Mutating an antibody Fv against a Bacteroidota phosphoesterase

The target is a phosphoesterase from Bacteroidota: MKRIGLLSDTHAYWDERYIKYFSECDEIWHAGDIGSMEIVDKFQSFKPFRAVYGNIDGQDIRAIYSKHLRFTVEGADIWMTHIGGYPGKYDREVIPEIYRNPPDLFISGHSHILKVLYDKTLKLLHINPGAAGKYGFHKKRTLVRFTIDNKMFKDLEVIELGEK

The starting Fv is: VH: EVQLVQSGAEVKKPGSSVKVSCKASGYTSTRYTVSWVRQAPGQGLEWMGEIFPFFDAAYYAQKFQGRVTITADESTSTAYMELSSLRSEDTAVYYCARNAFEDDNWEEYWGQGTLVTVSS VL: NFMLTQPHSVSESPGKTVTISCTRSSGSSDDLYVQWYQQRPGSAPTTVIYRDSNRASGVPDRFSGSIDSSSNSASLTISGLKTEDEADYYCQSNDHFTQGIVFGGGTKLTVL

Predicted complex (target, then binder):
Amino acid sequence: MKRIGLLSDTHAYWDERYIKYFSECDEIWHAGDIGSMEIVDKFQSFKPFRAVYGNIDGQDIRAIYSKHLRFTVEGADIWMTHIGGYPGKYDREVIPEIYRNPPDLFISGHSHILKVLYDKTLKLLHINPGAAGKYGFHKKRTLVRFTIDNKMFKDLEVIELGEK
Amino acid sequence: EVQLVQSGAEVKKPGSSVKVSCKASGYTSTRYTVSWVRQAPGQGLEWMGEIFPFFDAAYYAQKFQGRVTITADESTSTAYMELSSLRSEDTAVYYCARNAFEDDNWEEYWGQGTLVTVSS
Amino acid sequence: NFMLTQPHSVSESPGKTVTISCTRSSGSSDDLYVQWYQQRPGSAPTTVIYRDSNRASGVPDRFSGSIDSSSNSASLTISGLKTEDEADYYCQSNDHFTQGIVFGGGTKLTVL
């Protein structure tokens, strides 16, 4: 089984609590709008790190990471992309592929709004971890932790980092 | 003291483009947005888009996607909004607004507005 | 189509209290901040309230902002009305899907 720490939309803001709350995770996943290479370097030095770039990420980050990441962990098919939408309102770029070849887990960011939804038609779990950073119009900063074990998603936790 | 000074009024023909500038003085923050908001005569405020110069990232309202381009030159502290394929309904006062991100204090400043008249 | 709905106009006598509402059509007032702007004729807008309830610098204590989660709305309240408060007032928030900025339709305040 694998324990996953998931965050998004740091916007170049580093919070030591990311390390604190992800200390028991096996991997860290970042759904985009990282904001700076300092953030990348800190996560890479901490644990195995997967990321996609978002709309505010510059050439330095885009040179390392892709817009879309599709991968397998513990038999689960994972798709992570920054601007992806959610069940019932997927992004236009996502629609052709997600209906043709749905993943088990679809992760997006961008909206800065925490969502955990199940798409009954496509039989997929959707997670938007919300925004972990301070910049934007969101009232809540959040992190998400969960476990993947034999294609099953378990023990989902939302961590609120307090007021913005 | 922070001031935003916009370029002067313009009269344009349908089908042409307009580029409005917004120059900031007295501002020291490096993390800010510049939003562009227009107001047609007798109407409300309408957001067109914004730019985050620090990230070199711009966002546009869906209504203006494909017609508006927002840019910034940090060396001159100047933001620009270009609106193409002008029509009579684009006649409005165009405002820039600047909001700082580097501290927890909200600071927002507005330019004086630029009247753009589109007439044949 | 995310919208913020305001009354078109409100009026009240000097010294009294007025409340201007701003209702979200989608998303939650618990997730996204609301700002309030004042615009006098011939002038650019100025910030009155930011992040739901904080007064901008130089704004008198008689201006206040609040959120009502049950009606998915925000309110601007002006007590002790003065004739100089006569202006157009706009609320502003974000689309919960796109993060795009949206203004309410505006409310003309008349102080009689």
């Amino acid at each position: 089984m694998k324990r996953i720490g998931l965050l998004s939309d740091t916007h170049a803001y580093w919070d030591e609590r990311y390390i604190k709350y992800f200390s028991e995770c096996d991997e860290i996943w970042h759904a985009g709008d990282i904001g700076s290479m300092e953030i990348v370097d800190k996560f890479q030095s901490f644990k195995p790190f997967r990321a996609v770039y978002g709309n505010i990420d510059g050439q330095d980050i885009r040179a390392i990471y892709s817009k879309h990441l599709r991968f397998t962990v513990e038999g689960a098919d994972i798709w992570m992309t920054h601007i992806g939408g959610y069940p019932g309102k997927y992004d236009r770029e996502v629609i052709p592929e997600i209906y043709r070849n749905p993943p088990d887990l679809f992760i997006s960011g961008h909206s800065h709004i925490l969502k955990v939804l199940y798409d009954k038609t496509l039989k997929l779990l959707h997670i938007n971890p919300g925004a972990a950073g301070k910049y934007g119009f969101h009232k809540k900063r959040t992190l998400v932790r969960f476990t993947i074990d034999n294609k099953m998603f378990k023990d989902l936790e939302v961590i609120e980092l307090g007021e913005k | 003291e922070v001031q935003l000074v916009q370029s002067g009024a313009e009269v344009k023909k349908p089908g042409s483009s307009v580029k409005v500038s917004c120059k900031a003085s007295g501002y020291t923050s490096t993390r800010y947005t510049v939003s562009w908001v227009r107001q047609a005569p007798g109407q409300g405020l309408e957001w067109m888009g914004e730019i985050f110069p620090f990230f070199d990232a711009a966002y546009y309202a869906q209504k203006f996607q494909g017609r508006v381009t927002i840019t910034a030159d940090e060396s001159t502290s100047t933001a620009y909004m270009e609106l193409s394929s002008l029509r009579s309904e684009d006649t409005a006062v165009y405002y820039c607004a600047r909001n700082a991100f580097e501290d927890d204090n909200w600071e927002e400043y507005w330019g004086q507005g630029t009247l753009v008249t589109v007439s044949s | 189509n995310f919208m913020l709905t305001q009354p078109h106009s409100v009026s009240e006598s000097p010294g009294k209290t007025v409340t201007i509402s701003c209702t979200r059509s989608s998303g939650s007032s618990d997730d996204l901040y609301v700002q309030w702007y004042q615009q006098r004729p011939g002038s650019a807008p100025t910030t009155v309230i930011y992040r739901d309830s904080n007064r901008a610098s130089g704004v008198p204590d008689r201006f206040s902002g609040s959120i009502d989660s049950s009606s998915n709305s925000a309110s601007l309240t002006i007590s002790g009305l003065k004739t100089e408060d006569e202006a157009d007032y706009y609320c502003q928030s974000n689309d919960h899907f796109t993060q795009g900025i949206v203004f309410g339709g505006g409310t003309k305040l008349t102080v009689l």

Nothing here was measured: the structures and the outcomes are all computed predictions.

1. According to the prediction, the H:R31F plus L:S29E mutant binds worse than the starting design. (H: and L: mark the binder's heavy and light chains, each numbered sequentially; unprefixed residues are the target's.) H:R31 only grazes H11, A12 and Y135, while L:S29 hydrogen-bonds to K139 through its backbone. The mutant has no reliable modelled placement on the target, so there are no new contacts to inspect, and either mutation could be responsible.

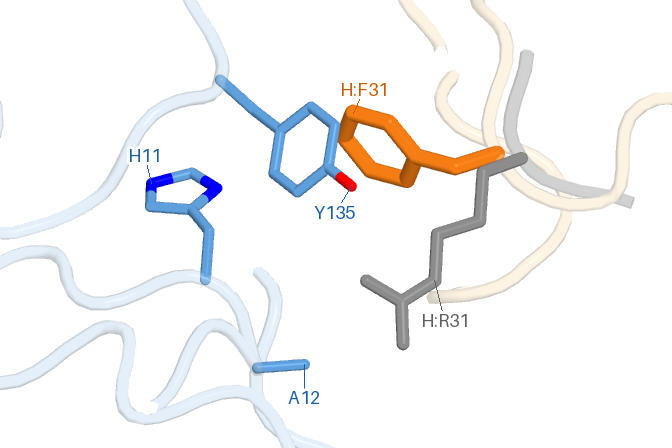
H:R31F near H11, A12 and Y135, with the old side chain in gray, the new one in orange and target residues in blue. Here and below, any dashes link polar atoms that lie close in one sampled model; the text goes by what most predictions agree on, which may be fewer bonds.

2. For L:L32M with L:Y33I, we'd expect weaker binding than the starting design's. In CDR-L1, L:L32 rests against I113 and F137. L:Y33 pairs its backbone with that of F137 and lies against H138 and K139. Both replacements are hydrophobic, yet the complex becomes uncertain, which suggests that this stretch needs a particular shape as well as nonpolar surface.

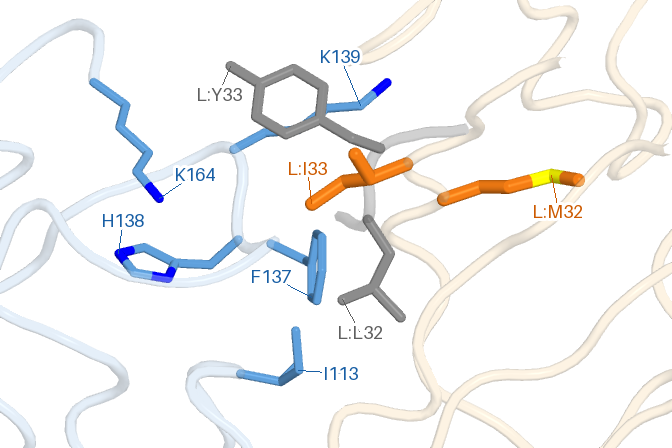
L:L32M and L:Y33I overlaid on the earlier pose, with I113, F137, H138, K139 and K164.

3. L:Y33I alone likely makes the Fv a looser binder than the start, going by the model. Again no dependable pose emerges, so this mutation is enough to do harm without L:L32M. Isoleucine can in principle make the same backbone hydrogen bond, but its branched side chain probably cannot replace a flat ring against H138 and K139.

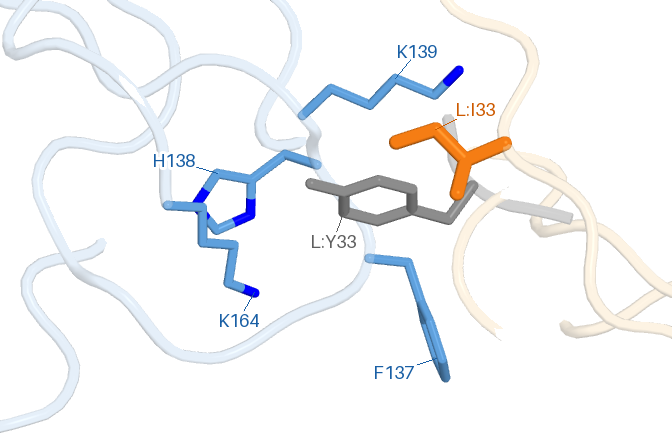
L:Y33I overlaid on the earlier pose, beside F137, H138, K139 and K164.

4. In the model, H:D104W with H:W106V appears to compromise binding relative to the start. Neither original CDR-H3 residue holds a consistent target contact, and the mutant cannot be placed with confidence, so contacts don't explain the result. Adding a bulky ring at one position while removing one at another may reshape the loop.

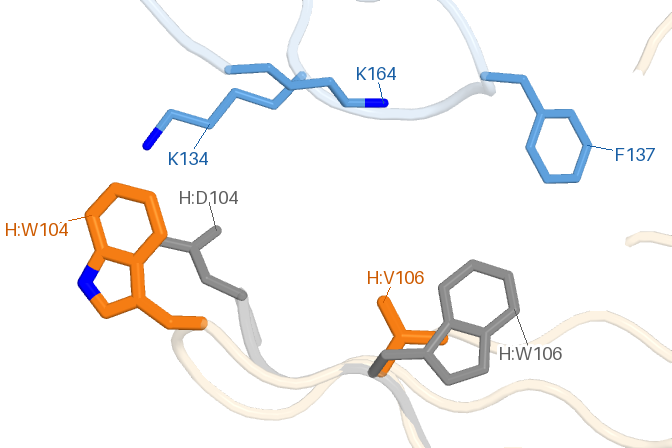
H:D104W and H:W106V superimposed on the earlier pose, with K134, F137 and K164.

5. The predicted effect of L:Y33E, compared with the start, is unfavorable. Glutamate might look like a partner for K139, but it gives up the ring that lies along that lysine and H138. The model settles on no clear binding mode, so any charge attraction apparently fails to make up for the lost packing.

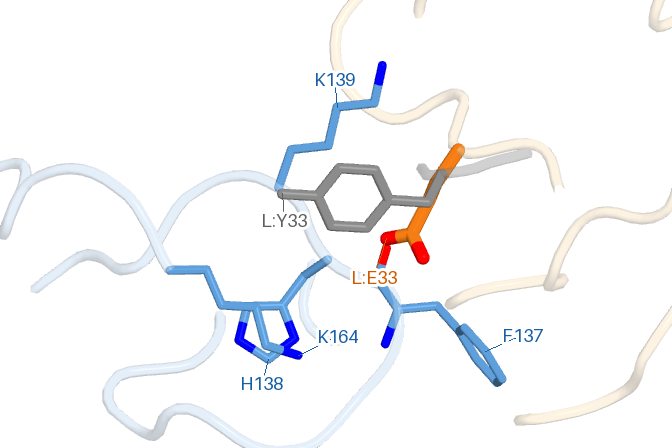
L:Y33E superimposed on the earlier pose, with F137, H138, K139 and K164.

6. With H:R31V and L:Y33M applied, binding is predicted to be reduced, and the start remains the best design so far. Valine shortens a side chain that only brushes the target, while methionine puts a flexible chain where tyrosine meets H138 and K139. The resulting pose is unreliable. That fits the other L:Y33 replacements, although H:R31V may contribute too.

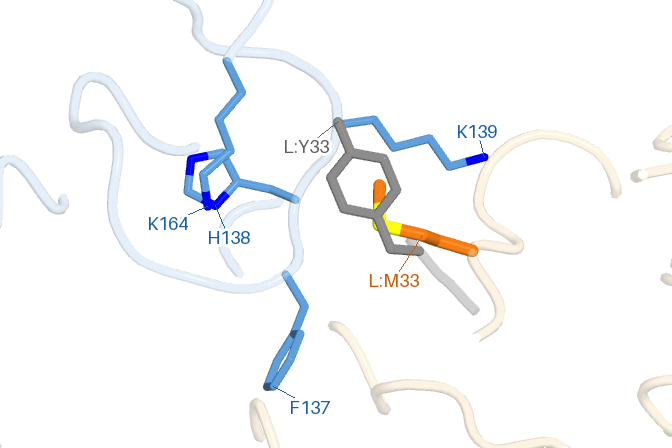
L:Y33M laid over the earlier pose, near F137, H138, K139 and K164.

7. According to the prediction, the H:F52L mutant binds far better than the start. H:F52, in CDR-H2, has no stable contact with the target, whereas leucine sits against Y135. Elsewhere, H:E50 gains a hydrogen bond to Y135, H:D104 forms a salt bridge with K134 and L:Q35 meets F137, while L:Q99 loses its packing against H110. The smaller side chain plausibly lets the target's K134 to F137 stretch settle more snugly into the binding site. This becomes the best design so far, and H:F52L is carried forward.

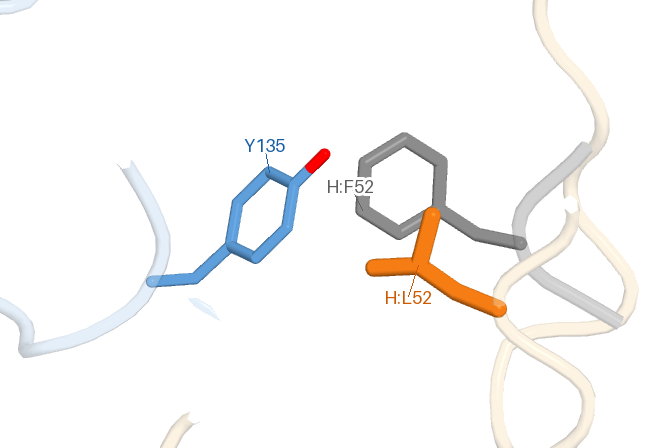
H:F52L beside Y135.

8. For H:A57V, we'd expect binding far weaker than that of the best design so far. The methyl group of H:A57 touches I56, and with valine there the Fv has no convincing placement. Although I56 is hydrophobic, the space beside it may be too tight for a branched side chain.

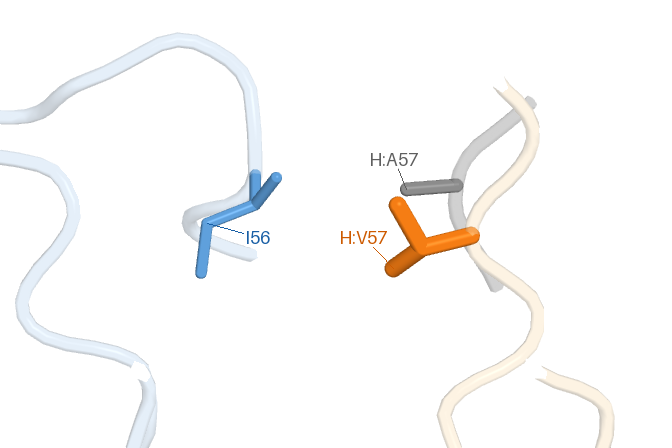
H:A57V laid over the earlier pose, next to I56.

9. L:S29D likely makes a much looser binder than the best design so far, as modelled. Serine's hydrogen bond to K139 uses the backbone, which aspartate also has, and the mutant gives no trustworthy pose, so contacts alone don't account for this. L:S29E was also part of a losing pair, so an acidic side chain here may disturb CDR-L1, perhaps by repelling nearby L:D31.

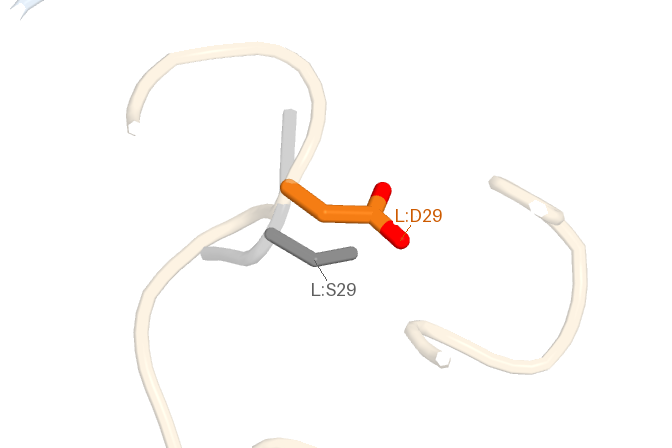
L:S29D, with no target residue close enough to be drawn.

10. In the model, L:H96E with L:F97Y appears to boost binding over the best design so far. In CDR-L3, L:H96 only skims Y86, S111 and I113, whereas glutamate forms a salt bridge with K115. L:F97 lies against G85, Y86 and K89. Tyrosine keeps the Y86 and K89 packing and adds a hydrogen bond to the K89 backbone, something phenylalanine's ring has no hydroxyl to make. Both changes make chemical sense, but neither is tested alone, so the credit goes to the pair. Both are carried forward with H:F52L.

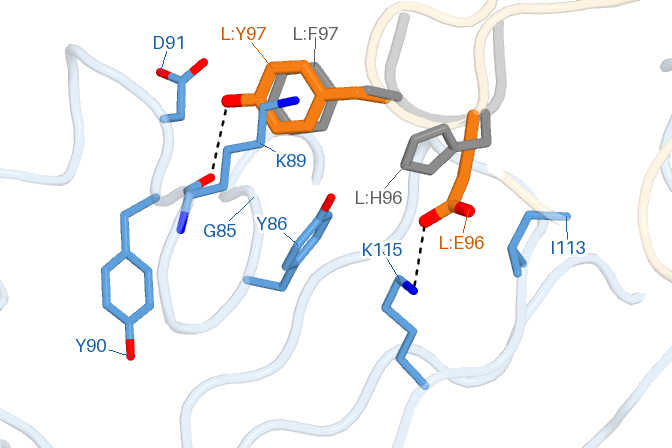
L:H96E and L:F97Y among G85, Y86, K89, Y90, D91, I113 and K115.

11. The predicted effect of H:F55L with L:N94F is unfavorable against the best design so far. H:F55 covers H11, A12, G35 and I56, while leucine reaches only G35 and I56. L:N94 already touches F137, and phenylalanine finds no further partner. Elsewhere, L:D31 trades its I113 packing for a salt bridge with K140, L:L32 picks up F137, and L:R51 is no longer near the like-charged K164, but L:Y97 loses its hydrogen bond to K89. The losses seem to outweigh the gains, though they can't be pinned on one mutation.

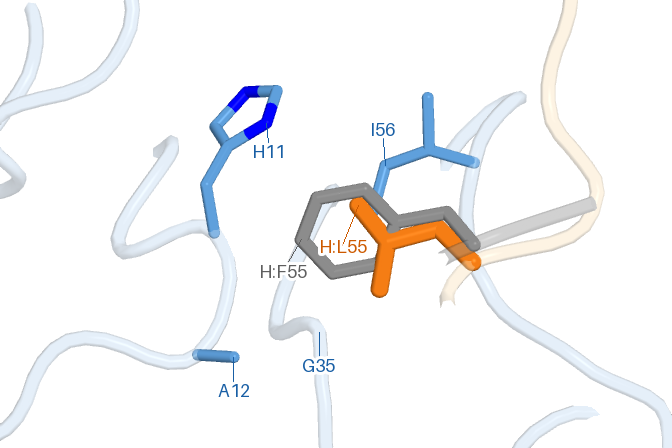
H:F55L with H11, A12, G35 and I56.

12. With L:Y33H applied, computed binding is greatly reduced from the best design so far. In that design, L:Y33 makes its backbone hydrogen bond with F137 and nestles among F137, H138, K139 and K164. Histidine keeps an aromatic ring, but the complex is no longer well defined. Its ring is probably too small or too polar to stand in for tyrosine's.

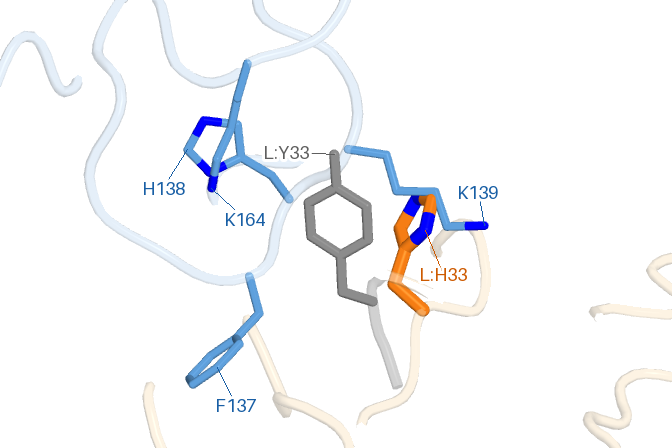
L:Y33H overlaid on the earlier pose, among F137, H138, K139 and K164.

13. According to the prediction, the L:D52W plus L:Y97E mutant binds far worse than the best design so far. Tryptophan removes the CDR-L2 charge that pairs with K139. Glutamate removes the tyrosine that rests on Y86 and K89 and hydrogen-bonds to the K89 backbone. No credible pose remains, and either loss could be the cause.

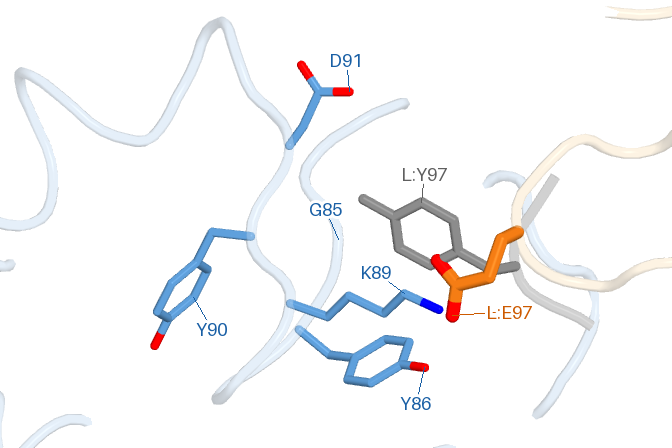
L:Y97E superimposed on the earlier pose, with G85, Y86, K89, Y90 and D91.

14. For H:N99R, we'd expect binding far stronger than that of the best design so far, and the mutation is kept. H:N99, in CDR-H3, has no persistent target contact, and arginine only just reaches F137. L:R51 also ceases to sit near K164, which may ease repulsion between positive charges. These small changes don't explain so large a gain. An indirect effect on loop shape is possible.

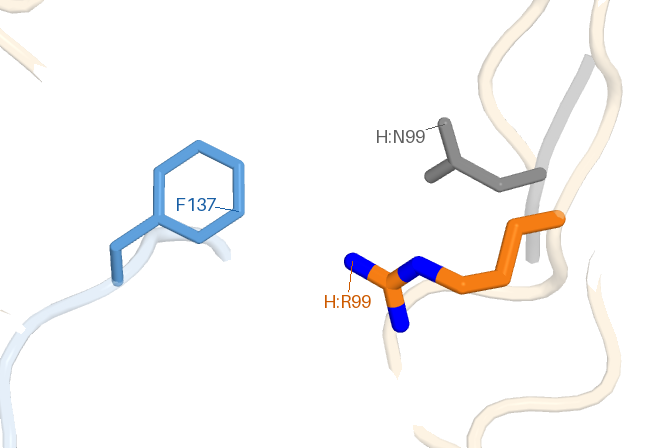
H:N99R with F137.

The best design overall carries H:F52L, H:N99R, L:H96E and L:F97Y. It is predicted to bind far better than the start, and its interface is modelled with confidence.

Its sequence is: VH: EVQLVQSGAEVKKPGSSVKVSCKASGYTSTRYTVSWVRQAPGQGLEWMGEILPFFDAAYYAQKFQGRVTITADESTSTAYMELSSLRSEDTAVYYCARRAFEDDNWEEYWGQGTLVTVSS VL: NFMLTQPHSVSESPGKTVTISCTRSSGSSDDLYVQWYQQRPGSAPTTVIYRDSNRASGVPDRFSGSIDSSSNSASLTISGLKTEDEADYYCQSNDEYTQGIVFGGGTKLTVL

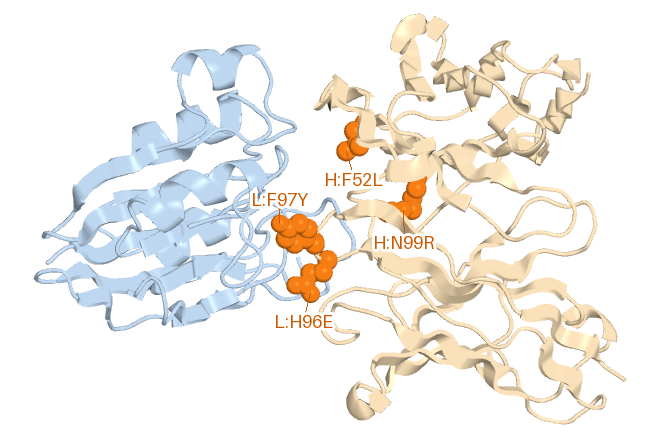
The whole final complex, with the target in pale blue, the binder in pale orange and side chains that differ from the start as orange spheres.

The predictions favor a binder that holds the target's K134 to K139 loop with both chains. Around Y135, they prefer leucine to phenylalanine at H:52, alongside packing from H:T33 and H:F101 and a hydrogen bond from H:E50. F137 is surrounded by H:W106, L:Q35, L:Q92, L:N94 and L:I101, with arginine preferred nearby at H:99. CDR-L1 pairs its backbone with F137 and K139, tyrosine beats every replacement tried at L:33, and L:D52 supplies a negative charge for K139.

Beyond that loop, the favored design combines an acid at L:96 for K115 with a hydrogen-bonding aromatic at L:97 for Y86 and K89. Around I56, it keeps a broad ring at H:55, a small side chain at H:57, and H:Y59, which also hydrogen-bonds to N55.

The predictions argue most directly against replacing L:Y33, putting valine at H:57 or putting aspartate at L:29. Mutations at H:31, H:55, H:104, H:106, L:32, L:52 and L:94, and glutamate at L:97, were tried only in pairs that lost, so the case against each is less certain.